# Nanobody mutations at the interface with a Roseibium DUF4087 protein

The target is a DUF4087 domain-containing protein from Roseibium.

Target sequence: MDGNWKIFRAAGLSVFLTGALGSGWAAAAETRCGWIQNPTPGNWWFTDADETWTIRTQGTPWEPLGMDRIGDISAGDYRKSNGNYGYGCACAEADTSIYEGEPYITAIHSFTQIPLSRCDSDPALAQ

Starting nanobody, numbered sequentially rather than by an antibody scheme: QVQLVESGGGLVQPGRSLRLSCAASGYNFSILEMAWYRQAPGKQRELVASIKHNGRTNYADSVKGRFTISRDNGKNTVYLQMNSLKPEDTAVYYCNVGLFGYWGQGTQVTVSS

Predicted starting complex, target first:
């Protein structure tokens, strides 16, 4: 079950690297900052200025490559909203894809939890 | 616990309007994308409209110009204003947070003469 979803995640990166017409092409990974959300067990989203990206939901058996780079966000600067679950603020270097019209994070290359004030003060992130 | 409760469905004649509401609790919904989906008998569930945390909206082609999604973060509520209803709009309408995350129980909309 997991293999097809993980292959799809990797394919998004490959598409961006084919055809190397210019020097310096890199993976489509980009630093994105915003809300890292874990409102209930197994359900994870990342909300930047443009999009709410699905990282993982308990309704599917797949997760992005590098999911373990998202540590225990409740150990950092964090807002509880449902028992010990809730959300924090973070910057991540990640690959993304649109699968069946839905936005996903397919790989996480780095993840840094940052102070909530960074997201609270960013007018591009709704409160 | 995150909870989503839809209301506002009913039986209406073609050409009339309905407004659906989705009352949400248990999280900060101002930072979430919210959506309305619908499912007619024997059909797959389909996206009707979505609204992002930044207010950007998206609509299925079949409802553009007739339906409007909106949100009121002060009330933790998302709305779907449905104008010029057609029999093809008959379905159970579901409120959703994240494609695979949380769903309400649904509200029936029936459009018939």
């Amino acid at each position: 079950m997991d293999g097809n979803w993980k292959i799809f995640r990797a394919a998004g990166l490959s598409v961006f690297l084919t055809g190397a017409l210019g020097s310096g092409w890199a993976a489509a990974a980009e630093t994105r900052c915003g809300w890292i959300q874990n409102p209930t067990p197994g359900n994870w989203w990342f909300t930047d200025a443009d999009e709410t990206w699905t990282i993982r939901t308990q309704g599917t058996p797949w997760e992005p490559l590098g999911m373990d780079r998202i540590g225990d966000i409740s150990a950092g600067d964090y807002r509880k909203s449902n028992g010990n679950y809730g959300y924090g603020c973070a910057c991540a270097e990640a690959d993304t894809s649109i699968y069946e019209g839905e936005p996903y994070i397919t790989a996480i290359h780095s993840f840094t939890q940052i102070p909530l004030s960074r997201c609270d003060s960013d007018p591009a992130l709704a409160q | 616990q995150v909870q989503l409760v839809e209301s506002g469905g009913g039986l209406v004649q073609p050409g009339r309007s309905l407004r659906l509401s989705c009352a949400a609790s248990g999280y900060n919904f101002s930072i979430l994308e919210m959506a309305w989906y619908r499912q007619a008998p024997g059909k797959q569930r389909e996206l009707v409209a979505s609204i992002k945390h930044n207010g950007r909206t998206n609509y299925a082609d079949s409802v553009k110009g007739r339906f409007t999604i909106s949100r009121d973060n002060g009330k933790n509520t998302v709305y779907l204003q449905m104008n010029s209803l057609k029999p093809e709009d008959t379905a159970v309408y579901y409120c959703n947070v994240g494609l695979f995350g949380y769903w309400g129980q649904g509200t029936q909309v029936t459009v018939s003469s």

All structures and effects on binding are computed predictions, untested by experiment.

## The CDR1 contacts

Against the target, the Tyr27Asn variant is predicted to perform far worse than the starting design. In CDR1, Tyr27 hydrogen-bonds to target Gln37 and lies against Gln37, Pro39, Ser81, Gly86 and Tyr87. With asparagine the binder has no reliable placement, plausibly because a small amide cannot cover the surface that the ring spans.

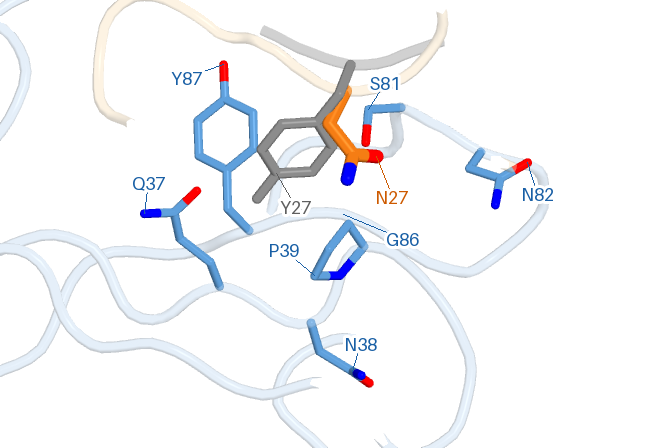
Tyr27Asn, overlaid on the earlier pose near target Gln37, Pro39, Ser81 and Tyr87, with the old side chain gray, the new one orange and target residues blue. These views use one predicted model apiece and draw its polar contacts as dashes; some don't hold up in repeat predictions, and the text doesn't count them.

When Ser30Pro is introduced into the starting design, predicted binding is greatly weakened. Ser30 in CDR1 rests against target Gln127, whereas the variant yields no trustworthy complex. Proline restricts the backbone and removes an amide hydrogen, which may distort the loop.

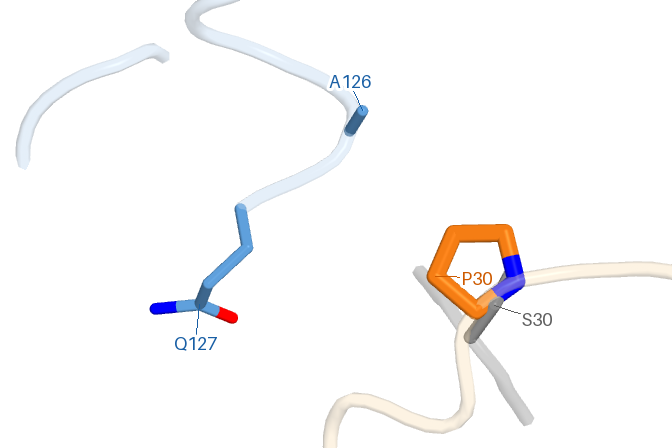
Ser30Pro beside target Ala126 and Gln127.

Glu33Asn, compared with the starting design, produces tighter predicted binding, and this variant becomes the running best. Glu33 in CDR1 holds a negative charge close to target Glu51, while asparagine only grazes target Thr52. Withdrawing the long acidic side chain from Glu51 probably relieves repulsion.

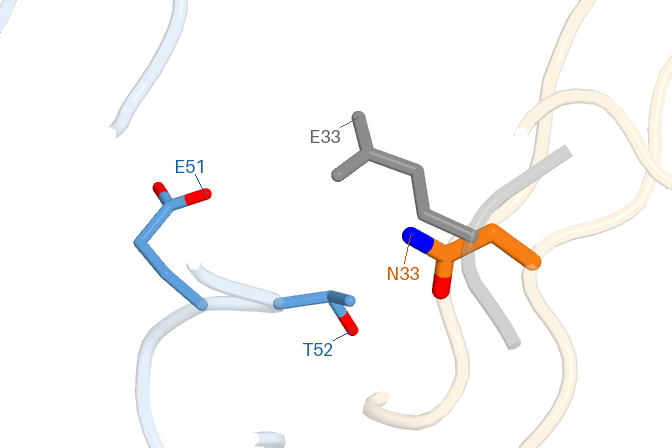
Glu33Asn with target Glu51 and Thr52.

## The CDR2 and CDR3 contacts

In terms of modelled binding, Lys52Arg with Phe100Tyr makes the binder far inferior to the running best. Lys52 in CDR2 forms a salt bridge with target Glu51, and Phe100 in CDR3 sits against target Pro39 and Trp45. Although both mutations are conservative, the binding mode becomes uncertain, and this variant alone cannot apportion the loss.

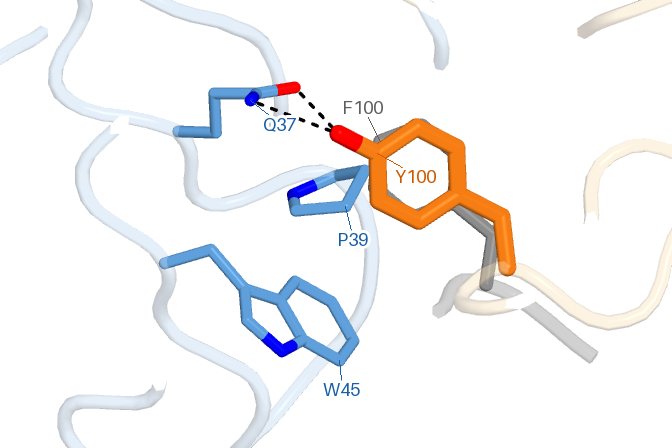
Phe100Tyr near target Gln37, Pro39 and Trp45.

In the Leu99Val variant, predicted recognition of the target is better, and the mutation is carried forward. Leu99 in CDR3 touches target Trp45 and Thr52, while valine keeps only Trp45. The more compact side chain may fit more easily beside the indole ring.

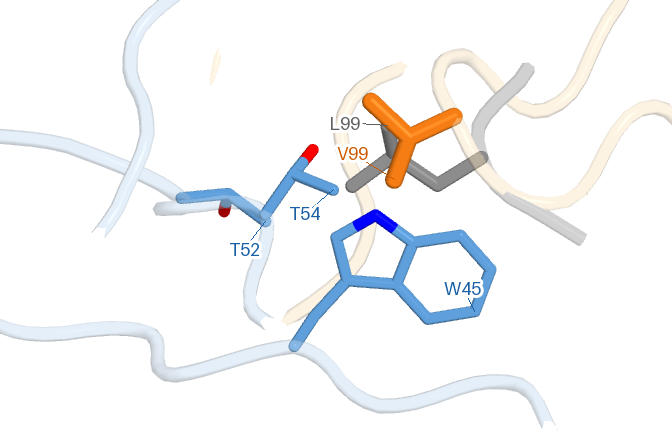
Leu99Val with target Trp45, Thr52 and Thr54.

For the variant with Lys52Arg alone, computed affinity falls sharply relative to the running best. Arginine preserves the salt bridge to target Glu51, and binder Val99 gains contact with target Thr52, so the contacts do not explain the loss. Positive charge alone appears insufficient at this position.

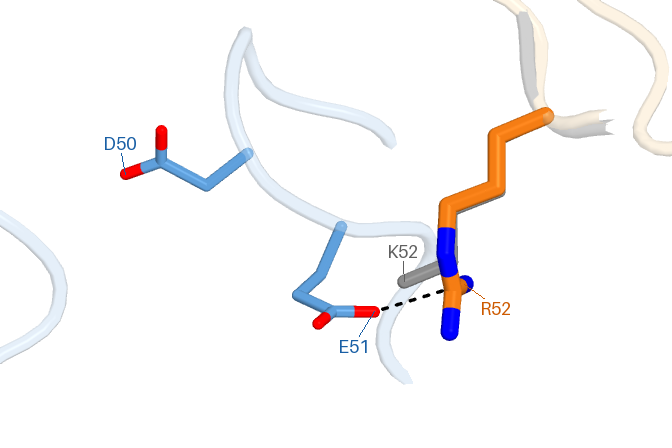
Lys52Arg beside target Asp50 and Glu51.

Against the target, the Gly98Glu variant is predicted to perform better than the running best, which it replaces. Neither residue at this CDR3 position makes a persistent target contact. Replacing a flexible glycine might steady the loop, but the contacts offer no explanation.

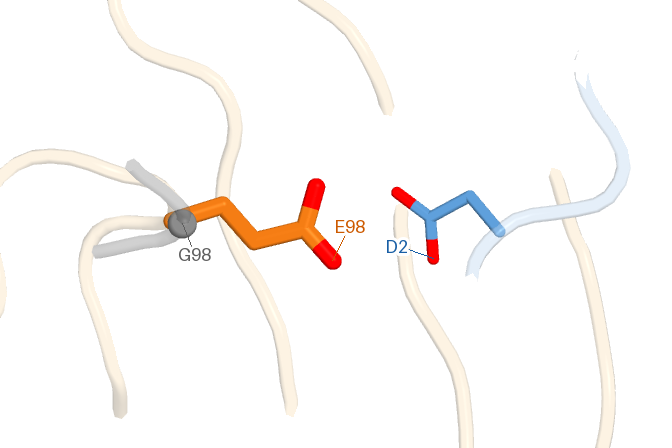
Gly98Glu shown with target Asp2.

When Ser50Arg and Val99Ile are introduced into the running best, predicted binding is weakened. In CDR2, Ser50 has no lasting target contact, whereas arginine forms a salt bridge with target Glu102. Ile99 keeps target Trp45 and adds Pro39, and binder Phe100 reaches target Thr40. However, binder Tyr27 leaves target Pro39, binder His53 leaves target Leu125, and a hydrogen bond from binder Asn33 to target Thr52 is lost. The new contacts may come at the expense of better ones, though neither mutation is isolated.

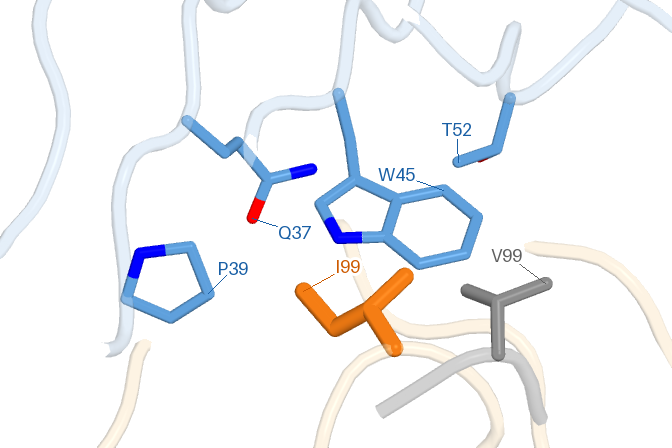
Val99Ile among target Gln37, Pro39, Trp45 and Thr52.

## Around target Trp35, Trp45 and Tyr87

Ile31Leu in CDR1, compared with the running best, produces much looser predicted binding. Both isomers contact target Trp35, Gln37 and Tyr87, but in the variant binder His53 loses its packing with target Leu125 and its backbone hydrogen bond with target Gln127. Moving the side-chain branch may alter how the neighboring loop is seated.

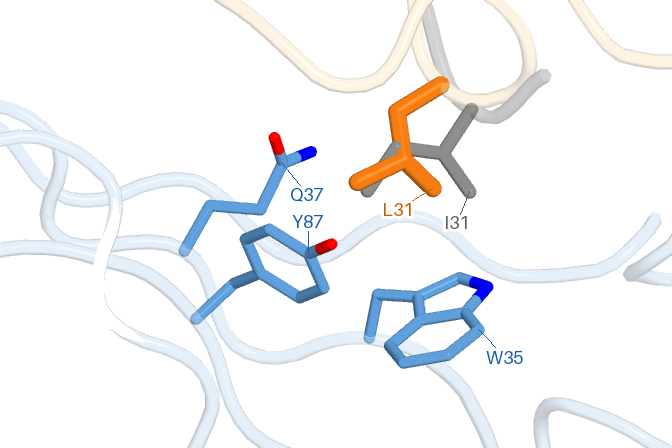
Ile31Leu against target Trp35, Gln37 and Tyr87.

Gly26Tyr with Ile31Leu is expected to make the binder far inferior to the running best. Beforehand, Gly26 in CDR1 just brushes target Ser81, and Ile31 lies against target Trp35, Gln37 and Tyr87. Afterward, no dependable arrangement emerges. Since Ile31Leu is already damaging alone, the effect of the tyrosine is unclear.

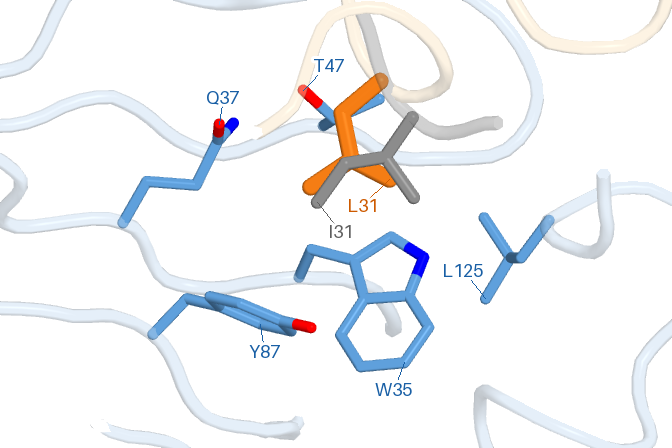
Ile31Leu with target Trp35, Gln37, Thr47, Tyr87 and Leu125.

In the variant combining Asn28Thr and Val99Pro, modelled recognition of the target is better, and both mutations are retained. In the preceding design, Asn28 in CDR1 only leans on target Tyr87. Threonine keeps that packing, hydrogen-bonds to target Arg79 and Tyr87, and also bonds to Tyr87 through its backbone. Pro99 contacts target Trp45 as valine does, and may stiffen CDR3.

Elsewhere, binder Gln1 gains a backbone hydrogen bond with target Ser81, and binder Ile31 exchanges target Gln37 for Thr47. Binder Tyr27 and His53 lose contact with target Pro39 and Leu125, respectively. The added hydrogen bonds are a plausible source of the gain, but neither mutation can be credited separately.

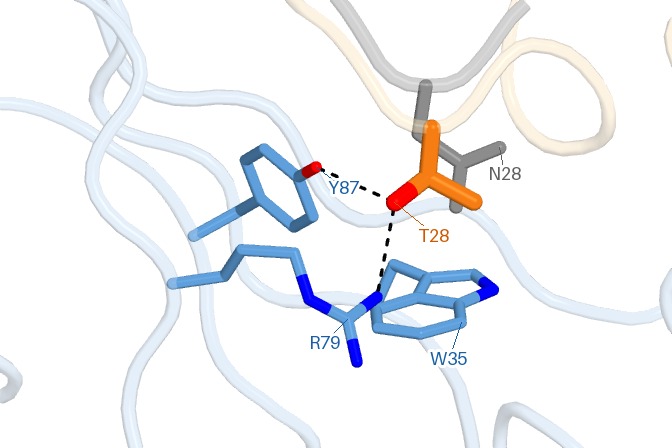
Asn28Thr near target Trp35, Arg79 and Tyr87.

## Along target Thr47 to Thr52

For the His53Trp variant, predicted affinity falls steeply relative to the running best. His53 in CDR2 nestles against target Thr47 and Glu51, hydrogen-bonds to the backbone of Asp48, and pairs backbone to backbone with Gln127. The variant cannot be positioned with confidence, suggesting that an indole is too bulky or cannot reproduce the imidazole's hydrogen bond.

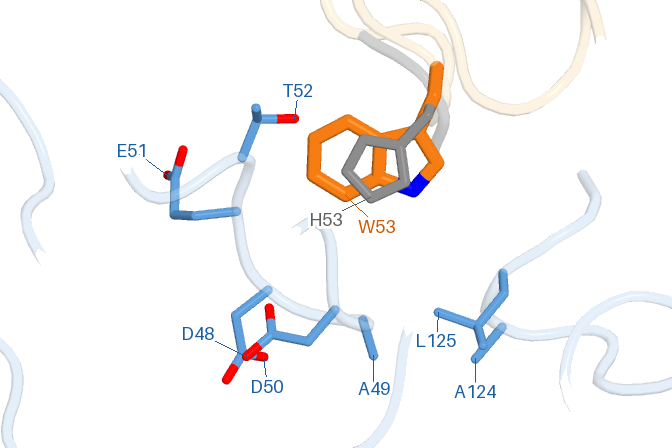
His53Trp beside target Asp48 to Thr52, Ala124 and Leu125.

Against the target, the Asn33Asp variant is predicted to perform on par with the running best, and asparagine stays. Both side chains hydrogen-bond to target Thr52. Because a short acid is tolerated, the drawback of the original glutamate probably depends on its reach toward target Glu51 and not on charge alone.

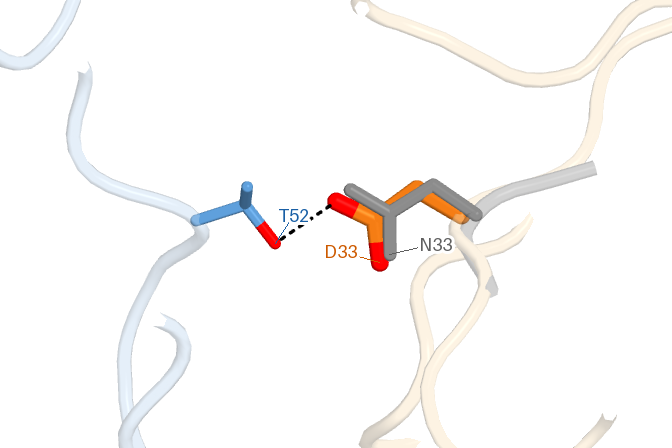
Asn33Asp with target Thr52.

## CDR1 and the edge of CDR2

When Ile31Thr is introduced into the running best, computed binding is severely weakened. Ile31 sits against target Trp35, Thr47 and Tyr87, whereas the variant has no well-defined binding mode. Threonine retains the β-branch but is smaller and polar, which likely suits this largely aromatic patch poorly.

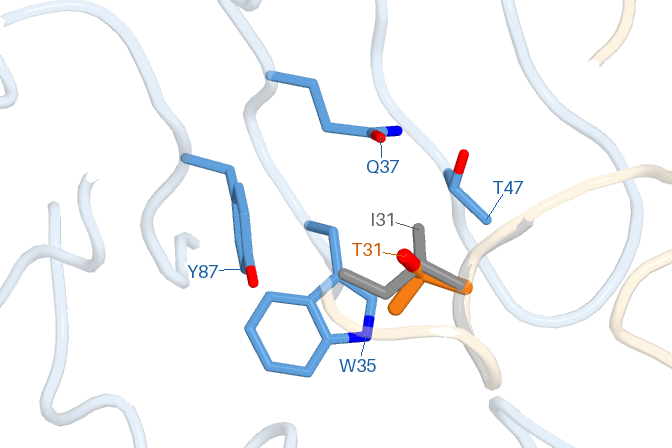
Ile31Thr, overlaid on the earlier pose, with target Trp35, Gln37, Thr47 and Tyr87.

Ser30Arg with Gly55Asn, compared with the running best, produces looser predicted binding. Ser30 only skims target Leu125 and Ala126, while arginine forms a salt bridge with target Asp120 and hydrogen-bonds to its backbone. Gly55 in CDR2 lightly touches target Gln127, and asparagine holds no stable contact. Binder Phe100 gains target Gln37, but binder Ile31 loses target Thr47 and binder His53 loses its backbone bond with target Gln127. These losses may outweigh the new ion pair, and either mutation could be responsible.

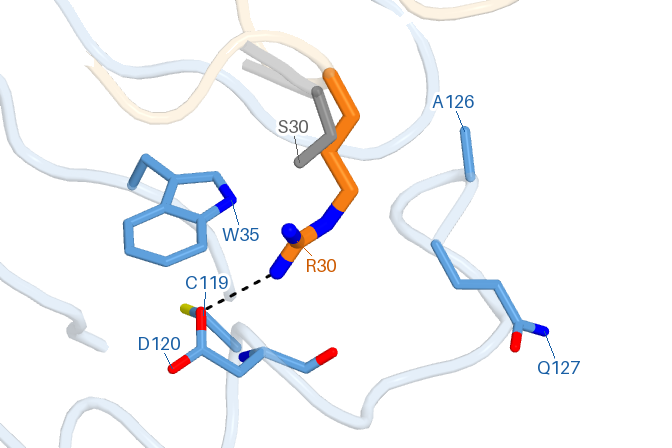
Ser30Arg near target Trp35, Asp120, Ala126 and Gln127.

In terms of predicted binding, Thr28Ala with Ile31Thr leaves the binder far inferior to the running best. Alanine lacks the hydroxyl that bonds to target Arg79 and Tyr87, and threonine offers less nonpolar surface to target Trp35, Thr47 and Tyr87. No credible complex results, as with Ile31Thr alone, so the cost of the alanine is unknown.

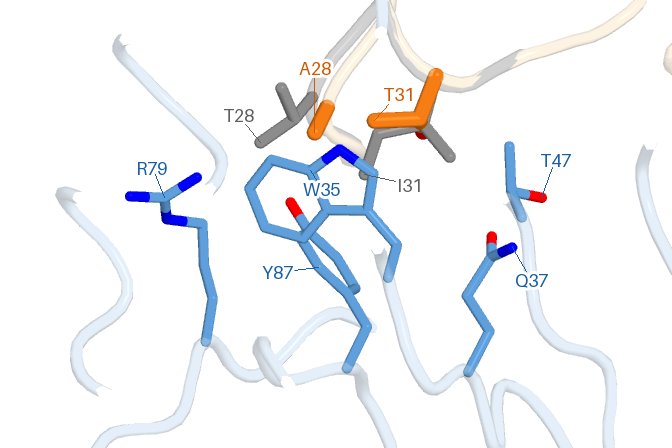
Thr28Ala and Ile31Thr, overlaid on the earlier pose, with target Trp35, Thr47, Arg79 and Tyr87.

In the Ile31Arg variant, predicted recognition of the target is much poorer. Isoleucine's packing with target Trp35, Thr47 and Tyr87 gives way to an uncertain placement of the binder. A long, charged side chain is probably hard to accommodate where a compact hydrocarbon fits.

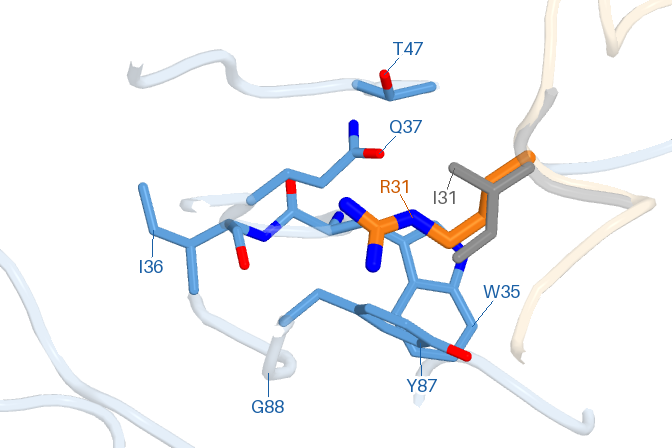
Ile31Arg, overlaid on the earlier pose, among target Trp35, Gln37, Thr47 and Tyr87.

For the variant carrying Thr28Pro and Thr57Ile, modelled affinity falls far below that of the running best. Proline still touches target Tyr87 but makes none of threonine's hydrogen bonds to Arg79 and Tyr87, and binder Ile31 loses target Thr47 and Tyr87. Position 57 in CDR2 has no sustained target contact with either residue. The contacts point toward disruption of CDR1, although the two mutations are not tested apart.

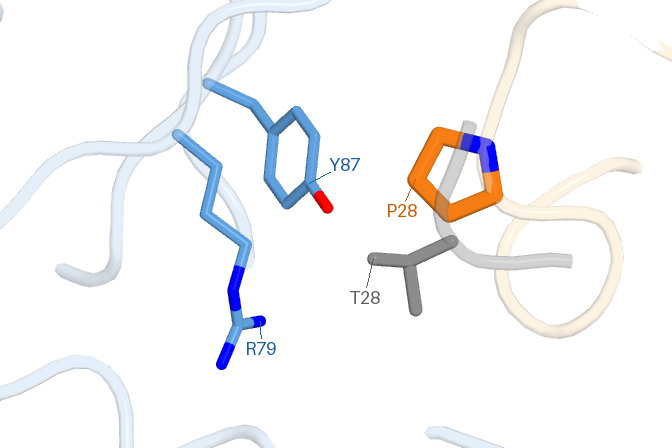
Thr28Pro beside target Arg79 and Tyr87.

## The whole interface

The overall best design carries Asn28Thr, Glu33Asn, Gly98Glu and Leu99Pro, the last reached by way of valine. It is predicted to bind far better than the starting nanobody, and its interface is modelled with confidence.

Final sequence: QVQLVESGGGLVQPGRSLRLSCAASGYTFSILNMAWYRQAPGKQRELVASIKHNGRTNYADSVKGRFTISRDNGKNTVYLQMNSLKPEDTAVYYCNVEPFGYWGQGTQVTVSS

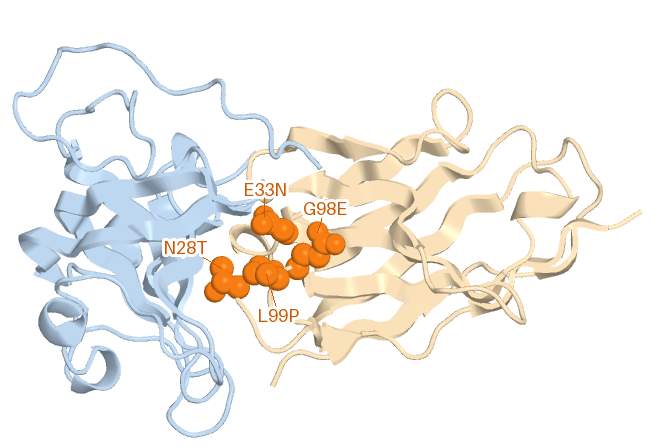
The final complex, with the target pale blue, the binder pale orange and the side chains that differ from the start as orange spheres.

In CDR1, the predictions favor tyrosine at 27 against target Gln37, Ser81 and Tyr87, and isoleucine at 31 against target Trp35, Thr47 and Tyr87. Threonine at 28, adopted together with Pro99, supplies hydrogen bonds to target Arg79 and Tyr87. Position 33 suits a short polar partner for target Thr52, either asparagine or aspartate.

In CDR2, they favor lysine at 52 for target Glu51 and histidine at 53 beside target Thr47. Binder Asn54 and Arg56, which are never varied, bond to the backbone of target Ala49 and Asp50, respectively, and Arg56 also pairs with Glu51. In CDR3, they favor glutamate over glycine at 98, and a compact nonpolar residue at 99 that joins binder Phe100 on target Trp45.

The predictions disfavor asparagine at binder position 27, proline at 30, leucine, threonine or arginine at 31, glutamate at 33, arginine at 52 and tryptophan at 53. They also disfavor gaining new salt bridges at the cost of established CDR1 and CDR2 contacts.